# Swaps in an antibody Fv against a PqqD family protein

The target is a PqqD family protein from Sphingomonadaceae.

Target sequence: MAGSQAIGCTMPLTLGSPVEGASRPSFHASLDGQAAIVELDSGAVFRLAKQATPGEIAEVLQSKREEIEDAATRLAGDGFITHRDGGVEILITALDL

Starting Fv, numbered sequentially along each chain: VH: EVQLVQSGAEVKKPGSSVKVSCKASGYTFNNYIISWVRQAPGQGLEWMGEIIPLLGTAYYAQKFQGRVTITADESTSTAYMELSSLRSEDTAVYYCARLLLDEDDDTDYWGQGTLVTVSS VL: NFMLTQPHSVSESPGKTVTISCTRSSGKIRPKEFQWYQQRPGSAPTTVIYRDNKRPSGVPDRFSGSIDSSSNSASLTISGLKTEDEADYYCQSLDRPHSNKVFGGGTKLTVL

Backbone model:
């Protein structure tokens, strides 16, 4: 690993509770102290919960929190965030998992 | 074995709506995304949106927000795309497709296409 | 949003190699985001390359794909051209903020 390179580009992200009533499966999060929303697109949900029934999706996604948090952290560090009123949004696709 | 069979061609007047069906067979319908792609005559492909039947939630291209509704009926293994407020530029072949997502999929599958003609 | 720019048409003789480019107008490309579709006249499209360089089952290995971050582009290469390769070819990538899929304008390949 080259010296102090790149480590300073990692932004702390803490995944919080699921967002209730969201049109996409989503989690509240904190990104470097700022409010954030981590969303899963159709492909990400499919990859994480491929064999779940509709009633099991929320539970299965909760069991995958580490994978979701890791992907969101990488996306934030790479600058793939969208600024909105009230915070930031991070979209996870199947490609990020 | 996997098949997507679409409803027949339609001729519509401007301002009306069209609803195209896409019946799936040969796989577990709920477990795969169905996408809708259209192609105007002599033109390229345009993604309209998709649905995960498992979630019952559709996602739309921004261009079509407010005019398109994509739904799925698990009991009949059928997806639907409804486009409202039709204009002449909506004349196109409309495809449903199960697009290739990851390494475990063998290939994509497309319906035969449905020609929708919008004319006065 | 961004555009994917492809040459309008390309032509080449049977047995030769052709490369079709697909350039993203804004935003950096990422690995694994590009697909390529083949559409023969009167038929629905089919995937020939996904995730930049992978072939679905049944696609011959003379089809290959690559990306180039310096030119912000993807390329489809078809070696050993056959007359059956004559078709329209579309690249496709992801508009990440909305999971929106964007197609290139298409390239008509003629095999003379």
């Amino acid at each position: 690993m080259a010296g102090s390179q790149a480590i300073g580009c990692t932004m702390p992200l803490t995944l919080g509770s699921p967002v209730e009533g969201a049109s996409r499966p989503s989690f509240h999060a904190s990104l470097d102290g700022q409010a954030a929303i981590v969303e899963l697109d159709s492909g990400a949900v499919f990859r994480l919960a491929k064999q779940a029934t509709p009633g099991e999706i929320a539970e299965v996604l909760q069991s995958k929190r580490e994978e979701i948090e890791d992907a969101a952290t990488r996306l934030a560090g790479d600058g793939f965030i969208t600024h909105r009123d009230g915070g930031v949004e991070i979209l996870i696709t199947a490609l990020d998992l | 074995e996997v098949q997507l069979v679409q409803s027949g061609a339609e001729v519509k007047k401007p301002g009306s709506s069209v609803k195209v069906s896409c019946k799936a067979s040969g796989y577990t319908f709920n477990n795969y995304i169905i996408s809708w792609v259209r192609q105007a005559p002599g033109q390229g492909l345009e993604w309209m949106g998709e649905i995960i039947p498992l979630l019952g939630t559709a996602y739309y291209a921004q261009k079509f927000q407010g005019r398109v509704t994509i739904t799925a009926d698990e009991s009949t293994s059928t997806a639907y795309m409804e486009l409202s407020s039709l204009r002449s530029e909506d004349t196109a072949v409309y495809y449903c497709a199960r697009l290739l997502l990851d390494e475990d999929d063998d290939t994509d599958y497309w319906g035969q296409g449905t020609l929708v003609t919008v004319s006065s | 949003n961004f555009m994917l720019t492809q040459p309008h048409s390309v032509s080449e003789s049977p047995g030769k190699t052709v490369t079709i480019s697909c350039t993203r107008s804004s935003g950096k490309i990422r690995p694994k985001e590009f697909q390529w579709y083949q559409q023969r006249p009167g038929s629905a499209p089919t995937t020939v390359i996904y995730r930049d360089n992978k072939r679905p089952s049944g696609v011959p290995d003379r089809f290959s794909g690559s990306i180039d971050s310096s030119s912000n582009s993807a390329s489809l290469t078809i070696s050993g051209l056959k007359t059956e390769d004559e078709a329209d070819y579309y690249c496709q990538s992801l508009d990440r903020p909305h999971s929106n899929k964007v197609f290139g304008g298409g390239t008509k390949l003629t095999v003379l």

All structures and binding outcomes here are computed predictions, not measurements.

## Light-chain p.Arg30Phe

The binder with light-chain p.Arg30Phe is predicted to match the starting baseline, which stays. Phe keeps Arg's contact with target Phe80 and adds target Asp78, but gives up a salt bridge to target Asp96. The changes may cancel.

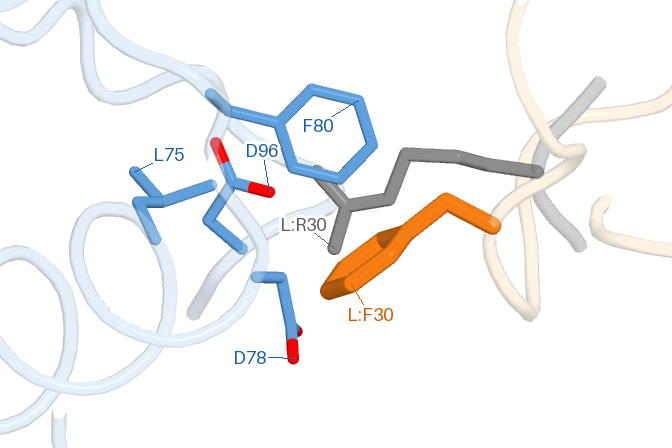
Light-chain p.Arg30Phe, old side chain gray and new orange, with target Asp78, Phe80 and Asp96 in blue. Here and below, any dashes link polar atoms that lie close in one sampled model; the text goes by what most predictions agree on, which may be fewer bonds.

## Heavy-chain p.Asn31Trp

Given heavy-chain p.Asn31Trp, the Fv is expected to bind much as before. Trp rests against target Phe46 and Lys50, which Asn only grazes, yet the added surface brings no evident benefit.

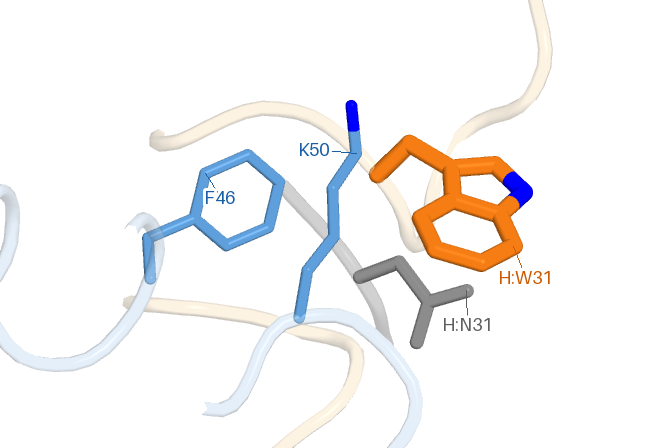
Heavy-chain p.Asn31Trp beside target Phe46 and Lys50.

## Heavy-chain p.Ile52Leu

Heavy-chain p.Ile52Leu greatly strengthens predicted binding and enters the baseline. Its contact shifts from target Ser42 to Val45, while heavy-chain Tyr59 trades packing against target Ser42 for a hydrogen bond to the target Ser23 backbone. Branching farther from the backbone may let Leu reach a more hydrophobic partner.

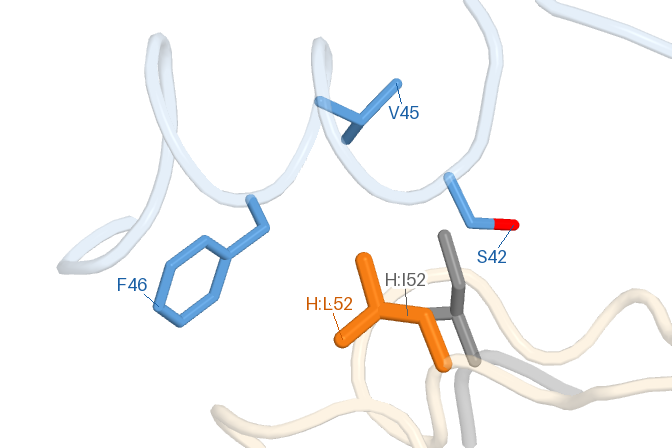
Heavy-chain p.Ile52Leu with target Ser42, Val45 and Phe46.

## Heavy-chain p.Asn31Lys

The heavy-chain p.Asn31Lys candidate is expected to bind about as well as the baseline. Lys replaces glancing contacts with a hydrogen bond to the target Lys50 backbone, perhaps worth little in competition with water. Asn stays.

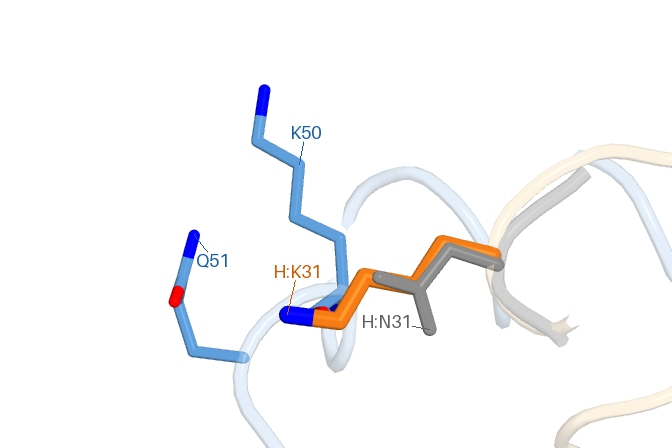
Heavy-chain p.Asn31Lys near target Lys50 and Gln51.

## Heavy-chain p.Leu55Gly

The binder with heavy-chain p.Leu55Gly is predicted to fall far below the baseline. Leu covers target Pro25, Val45 and Ile57, whereas Gly only brushes Ile57. Uncovering this hydrophobic patch probably explains the loss.

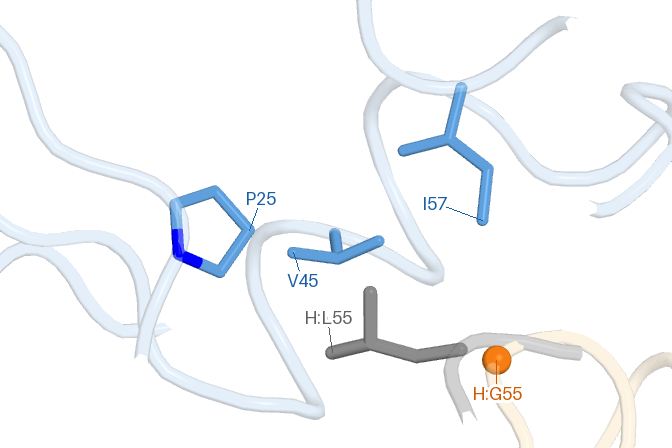
Heavy-chain p.Leu55Gly with target Pro25, Val45 and Ile57.

## Heavy-chain p.Leu54Trp

With heavy-chain p.Leu54Trp, binding is expected to be about the same. Leu lies against target Thr53, Pro54 and Ile57. Trp instead meets target Phe46 and Lys50 and hydrogen-bonds to the target backbone at Lys50 and Ala52. Heavy-chain Tyr32 and Leu55 lose packing, possibly offsetting those gains.

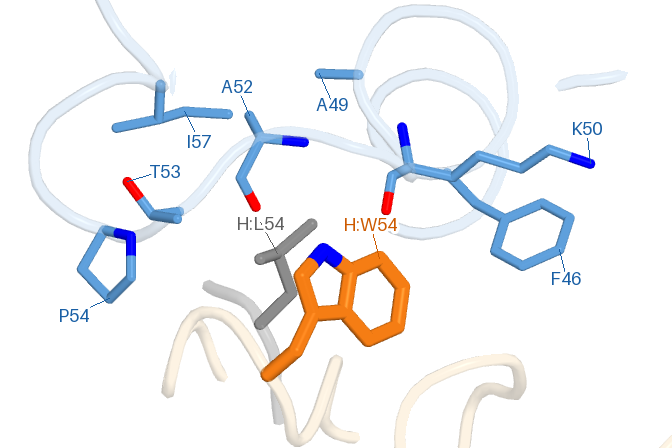
Heavy-chain p.Leu54Trp among target Phe46, Lys50, Ala52 and Ile57.

## Light-chain p.Arg30Gly

Light-chain p.Arg30Gly strengthens modelled binding and is carried forward. Gly loses the salt bridge to target Asp96 and most contact with target Phe80, but light-chain Pro31 and Arg96 now settle against that ring. Removing bulk, which the Phe swap retains, may let these neighbors approach.

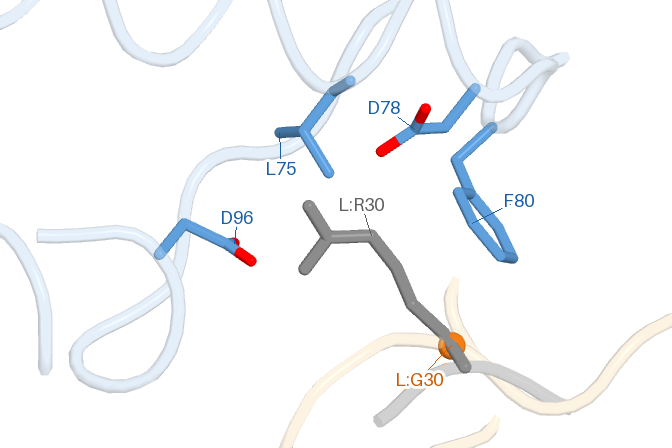
Light-chain p.Arg30Gly near target Phe80 and Asp96.

## Heavy-chain p.Tyr32Glu, p.Leu54Ile, p.Tyr59Trp; light-chain p.Arg96Val

This candidate is predicted to bind far less avidly than the baseline. Light-chain Val96 forfeits Arg's salt bridge to target Asp96, hydrogen bond to the target Leu91 backbone and contact with target Phe80.

On the heavy chain, Glu32 loses target Lys50, Ile54 exchanges target Ile57 for Pro54, and Trp59 gains packing but drops the bond to target Ser23. Lost polar interactions are a plausible cause, though no swap is isolated.

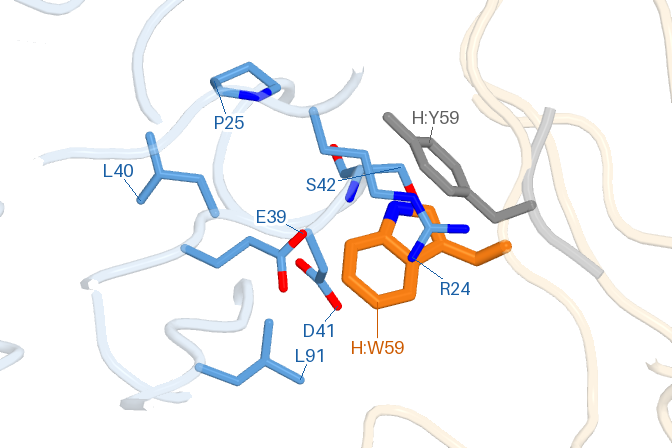
Heavy-chain p.Tyr59Trp with target Arg24, Asp41 and Ser42.

## Heavy-chain p.Ile33Lys

The binder with heavy-chain p.Ile33Lys is expected to underperform the baseline by a wide margin. Ile sits against target Ser42. The Lys candidate cannot be placed reliably, so a penalty for burying charge is only a guess.

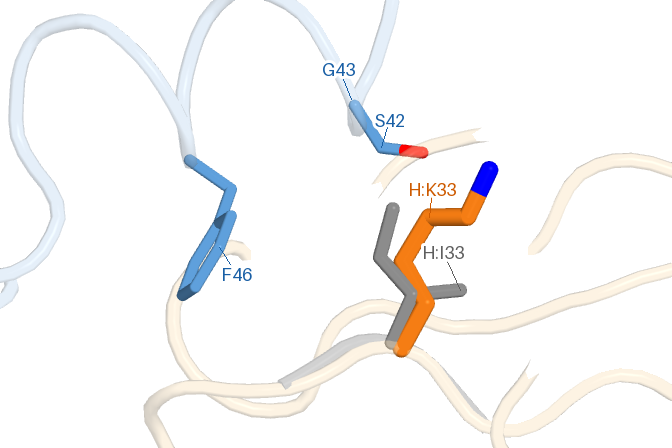
Heavy-chain p.Ile33Lys with target Ser42, Gly43 and Phe46.

## Heavy-chain p.Asp102Arg

Given heavy-chain p.Asp102Arg, the Fv is predicted to bind much worse. Both side chains contact target Phe46 and Arg47, but the swap removes a salt bridge to target Arg47 and puts positive charge near target Lys50. This basic patch appears to favor an acid.

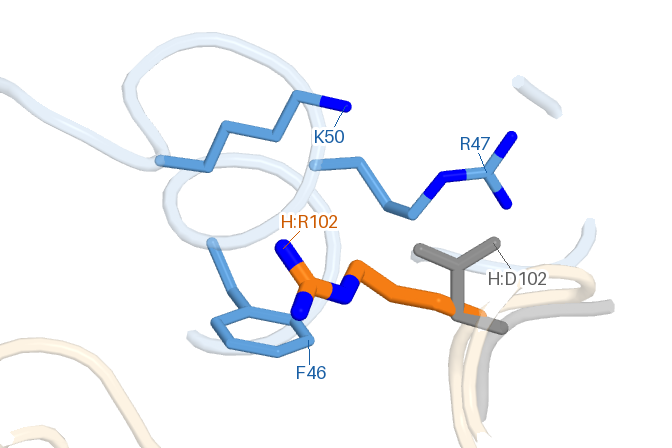
Heavy-chain p.Asp102Arg beside target Phe46, Arg47 and Lys50.

## Heavy-chain p.Asn31Lys, p.Leu52Phe; light-chain p.Lys32Tyr, p.Asn100Thr

Together these swaps strengthen predicted binding, and all four join the baseline. Heavy-chain Lys31 gains hydrogen bonds to the target backbone at Lys50 and Ala52, while heavy-chain Phe52 keeps Leu's contacts with target Ser42, Val45 and Phe46. Both light-chain positions remain marginal to the interface.

Elsewhere, heavy-chain Leu55 picks up target Val45 and Ile57, and light-chain Arg51 bonds to the target Leu95 backbone. Credit cannot be divided, and p.Asn31Lys alone is predicted to be neutral on an earlier baseline.

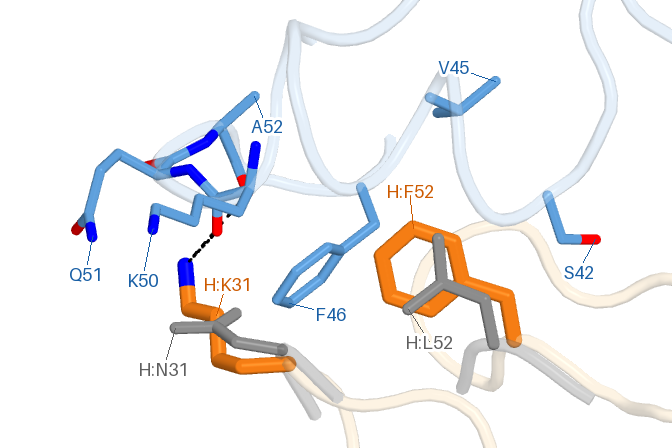
Heavy-chain p.Leu52Phe and p.Asn31Lys with target Val45, Phe46, Lys50 and Ala52.

## Heavy-chain p.Tyr59Asp

The heavy-chain p.Tyr59Asp candidate is expected to bind about as avidly as the baseline. Tyr's packing and its bond to target Ser23 give way to a salt bridge with target Arg24 and hydrogen bonds to target Ser42. The arrangements seem comparable, and Tyr stays.

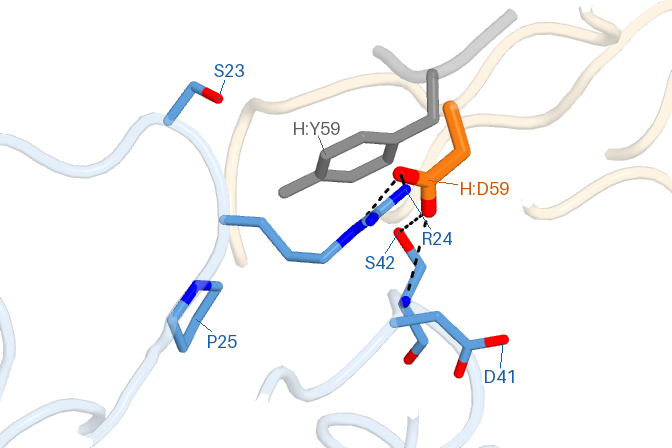
Heavy-chain p.Tyr59Asp near target Ser23, Arg24 and Ser42.

## Light-chain p.Ser99Thr

The binder with light-chain p.Ser99Thr matches the baseline in predicted binding. Thr, larger by a methyl group, leans on target Arg24 and Leu91, which Ser scarcely reaches, but closer contact yields no clear advantage.

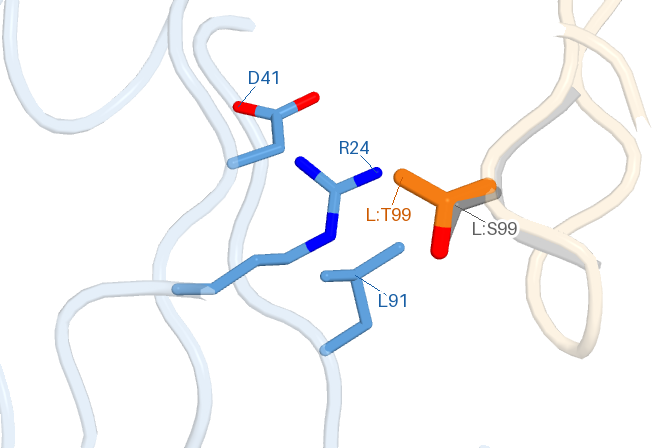
Light-chain p.Ser99Thr with target Arg24, Asp41 and Leu91.

## Light-chain p.Ser99Ala

Given light-chain p.Ser99Ala, the Fv is predicted to bind better, making this the baseline. Like Ser, Ala only skims target Arg24 and Leu91, so its contacts do not explain the gain. Shedding a hydroxyl, which Thr retains, might lower the cost of displacing water.

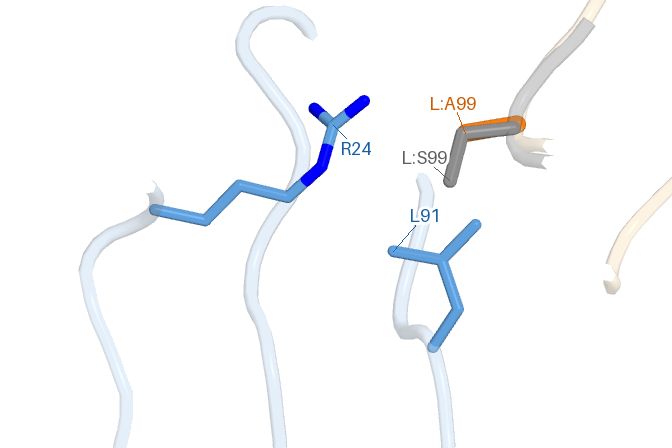
Light-chain p.Ser99Ala beside target Arg24 and Leu91.

## Heavy-chain p.Ile33Val, p.Leu100Val; light-chain p.Pro97Gln, p.Ala99Arg

These swaps together weaken computed binding. Unlike Ala, light-chain Arg99 forms salt bridges with target Glu39 and Glu89, but it also approaches target Arg24 and Arg84. Light-chain Gln97 preserves Pro's contacts, heavy-chain Val33 adds target Phe46, and heavy-chain position 100 still lacks a stable contact. Charge repulsion may contribute, but is not tested alone.

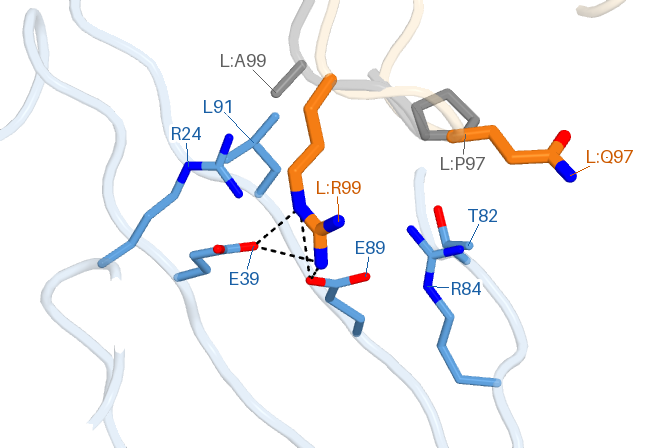
Light-chain p.Ala99Arg and p.Pro97Gln among target Arg24, Glu39, Arg84 and Glu89.

## Heavy-chain p.Ile33Pro, p.Phe52Ile; light-chain p.Glu33Asp, p.Asn53Asp

The binder with these swaps is predicted to underperform the baseline. Heavy-chain Ile52 contacts target Ser42 in place of Val45, heavy-chain Pro33 adds target Phe46, and neither light-chain Asp engages steadily. Losing target Val45 fits the earlier advantage of Leu over Ile, although any of the swaps could contribute.

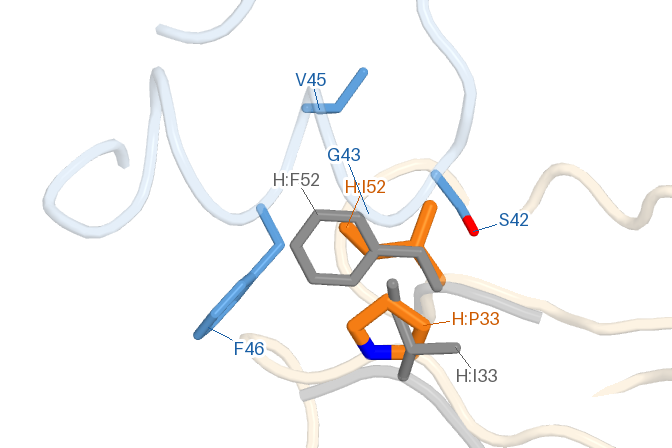
Heavy-chain p.Phe52Ile and p.Ile33Pro with target Ser42, Val45 and Phe46.

## Heavy-chain p.Ile33Ala, p.Thr57Ser, p.Asp105Pro; light-chain p.Pro97Gln

With these swaps, the Fv is expected to bind far worse. On the heavy chain, Ala33 nearly loses target Ser42, Ser57 gains a hydrogen bond to the target Ser23 backbone, and Pro105 loses a faint contact with target Phe46. Light-chain Gln97 retains target Thr82 and Arg84. Reduced packing or a proline-altered loop could be responsible, but the effects are inseparable.

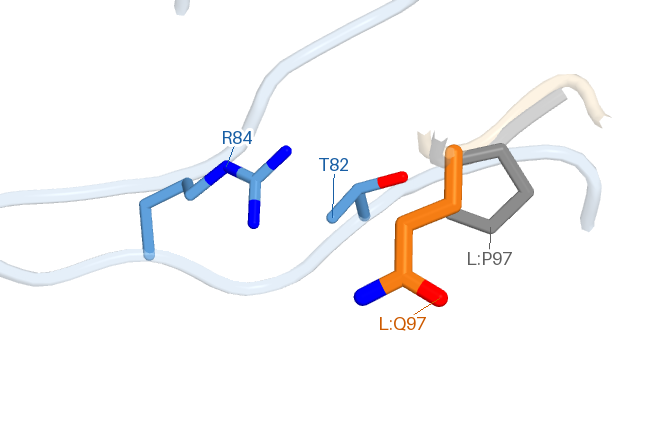
Light-chain p.Pro97Gln beside target Thr82 and Arg84.

## Light-chain p.Glu33Asp

Light-chain p.Glu33Asp leaves predicted binding essentially unchanged and is not kept. Either acid hardly reaches target Leu95, so shortening it probably disturbs little.

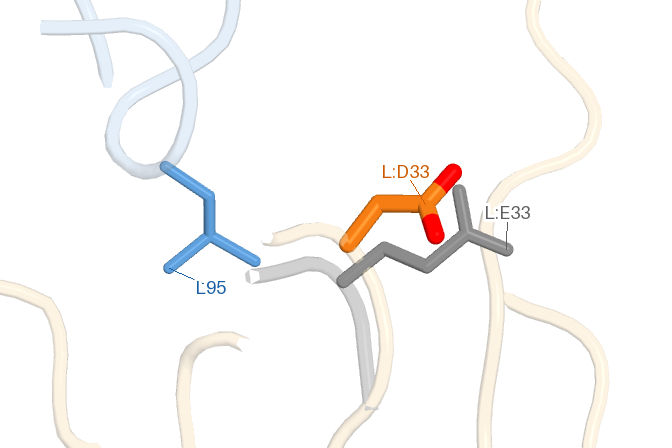
Light-chain p.Glu33Asp near target Leu95.

## The resulting design and what the target favors

The best design is the baseline established by light-chain p.Ser99Ala, predicted to bind far better than the start through a confidently modelled interface. It also carries heavy-chain p.Asn31Lys and p.Ile52Phe, and light-chain p.Arg30Gly, p.Lys32Tyr and p.Asn100Thr.

Final Fv: VH: EVQLVQSGAEVKKPGSSVKVSCKASGYTFNKYIISWVRQAPGQGLEWMGEIFPLLGTAYYAQKFQGRVTITADESTSTAYMELSSLRSEDTAVYYCARLLLDEDDDTDYWGQGTLVTVSS VL: NFMLTQPHSVSESPGKTVTISCTRSSGKIGPYEFQWYQQRPGSAPTTVIYRDNKRPSGVPDRFSGSIDSSSNSASLTISGLKTEDEADYYCQSLDRPHATKVFGGGTKLTVL

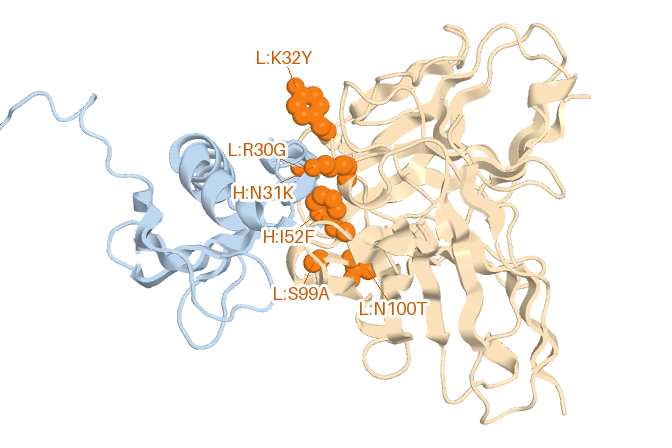
The final complex, target pale blue and binder pale orange, with side chains changed from the start as orange spheres.

The predictions favor hydrophobic heavy-chain contacts: Leu or Phe at position 52 against target Val45 and Phe46, Leu55 against target Pro25 and Ile57, and Ile33 against target Ser42. They also favor acidic heavy-chain Asp102 beside target Arg47 and Lys50. Heavy-chain positions 31, 54 and 59 tolerate quite different side chains.

On the light chain, they favor small residues, Gly30 near target Phe80 and Ala99 near target Arg24 and Leu91. Light-chain Arg96, paired with target Asp96, and heavy-chain Tyr32, against target Phe46, look worth keeping, though they are only changed in combination.

The predictions argue against positive charge at heavy-chain positions 33 and 102, stripping the side chain from heavy-chain position 55, and adding bulk merely to gain contacts.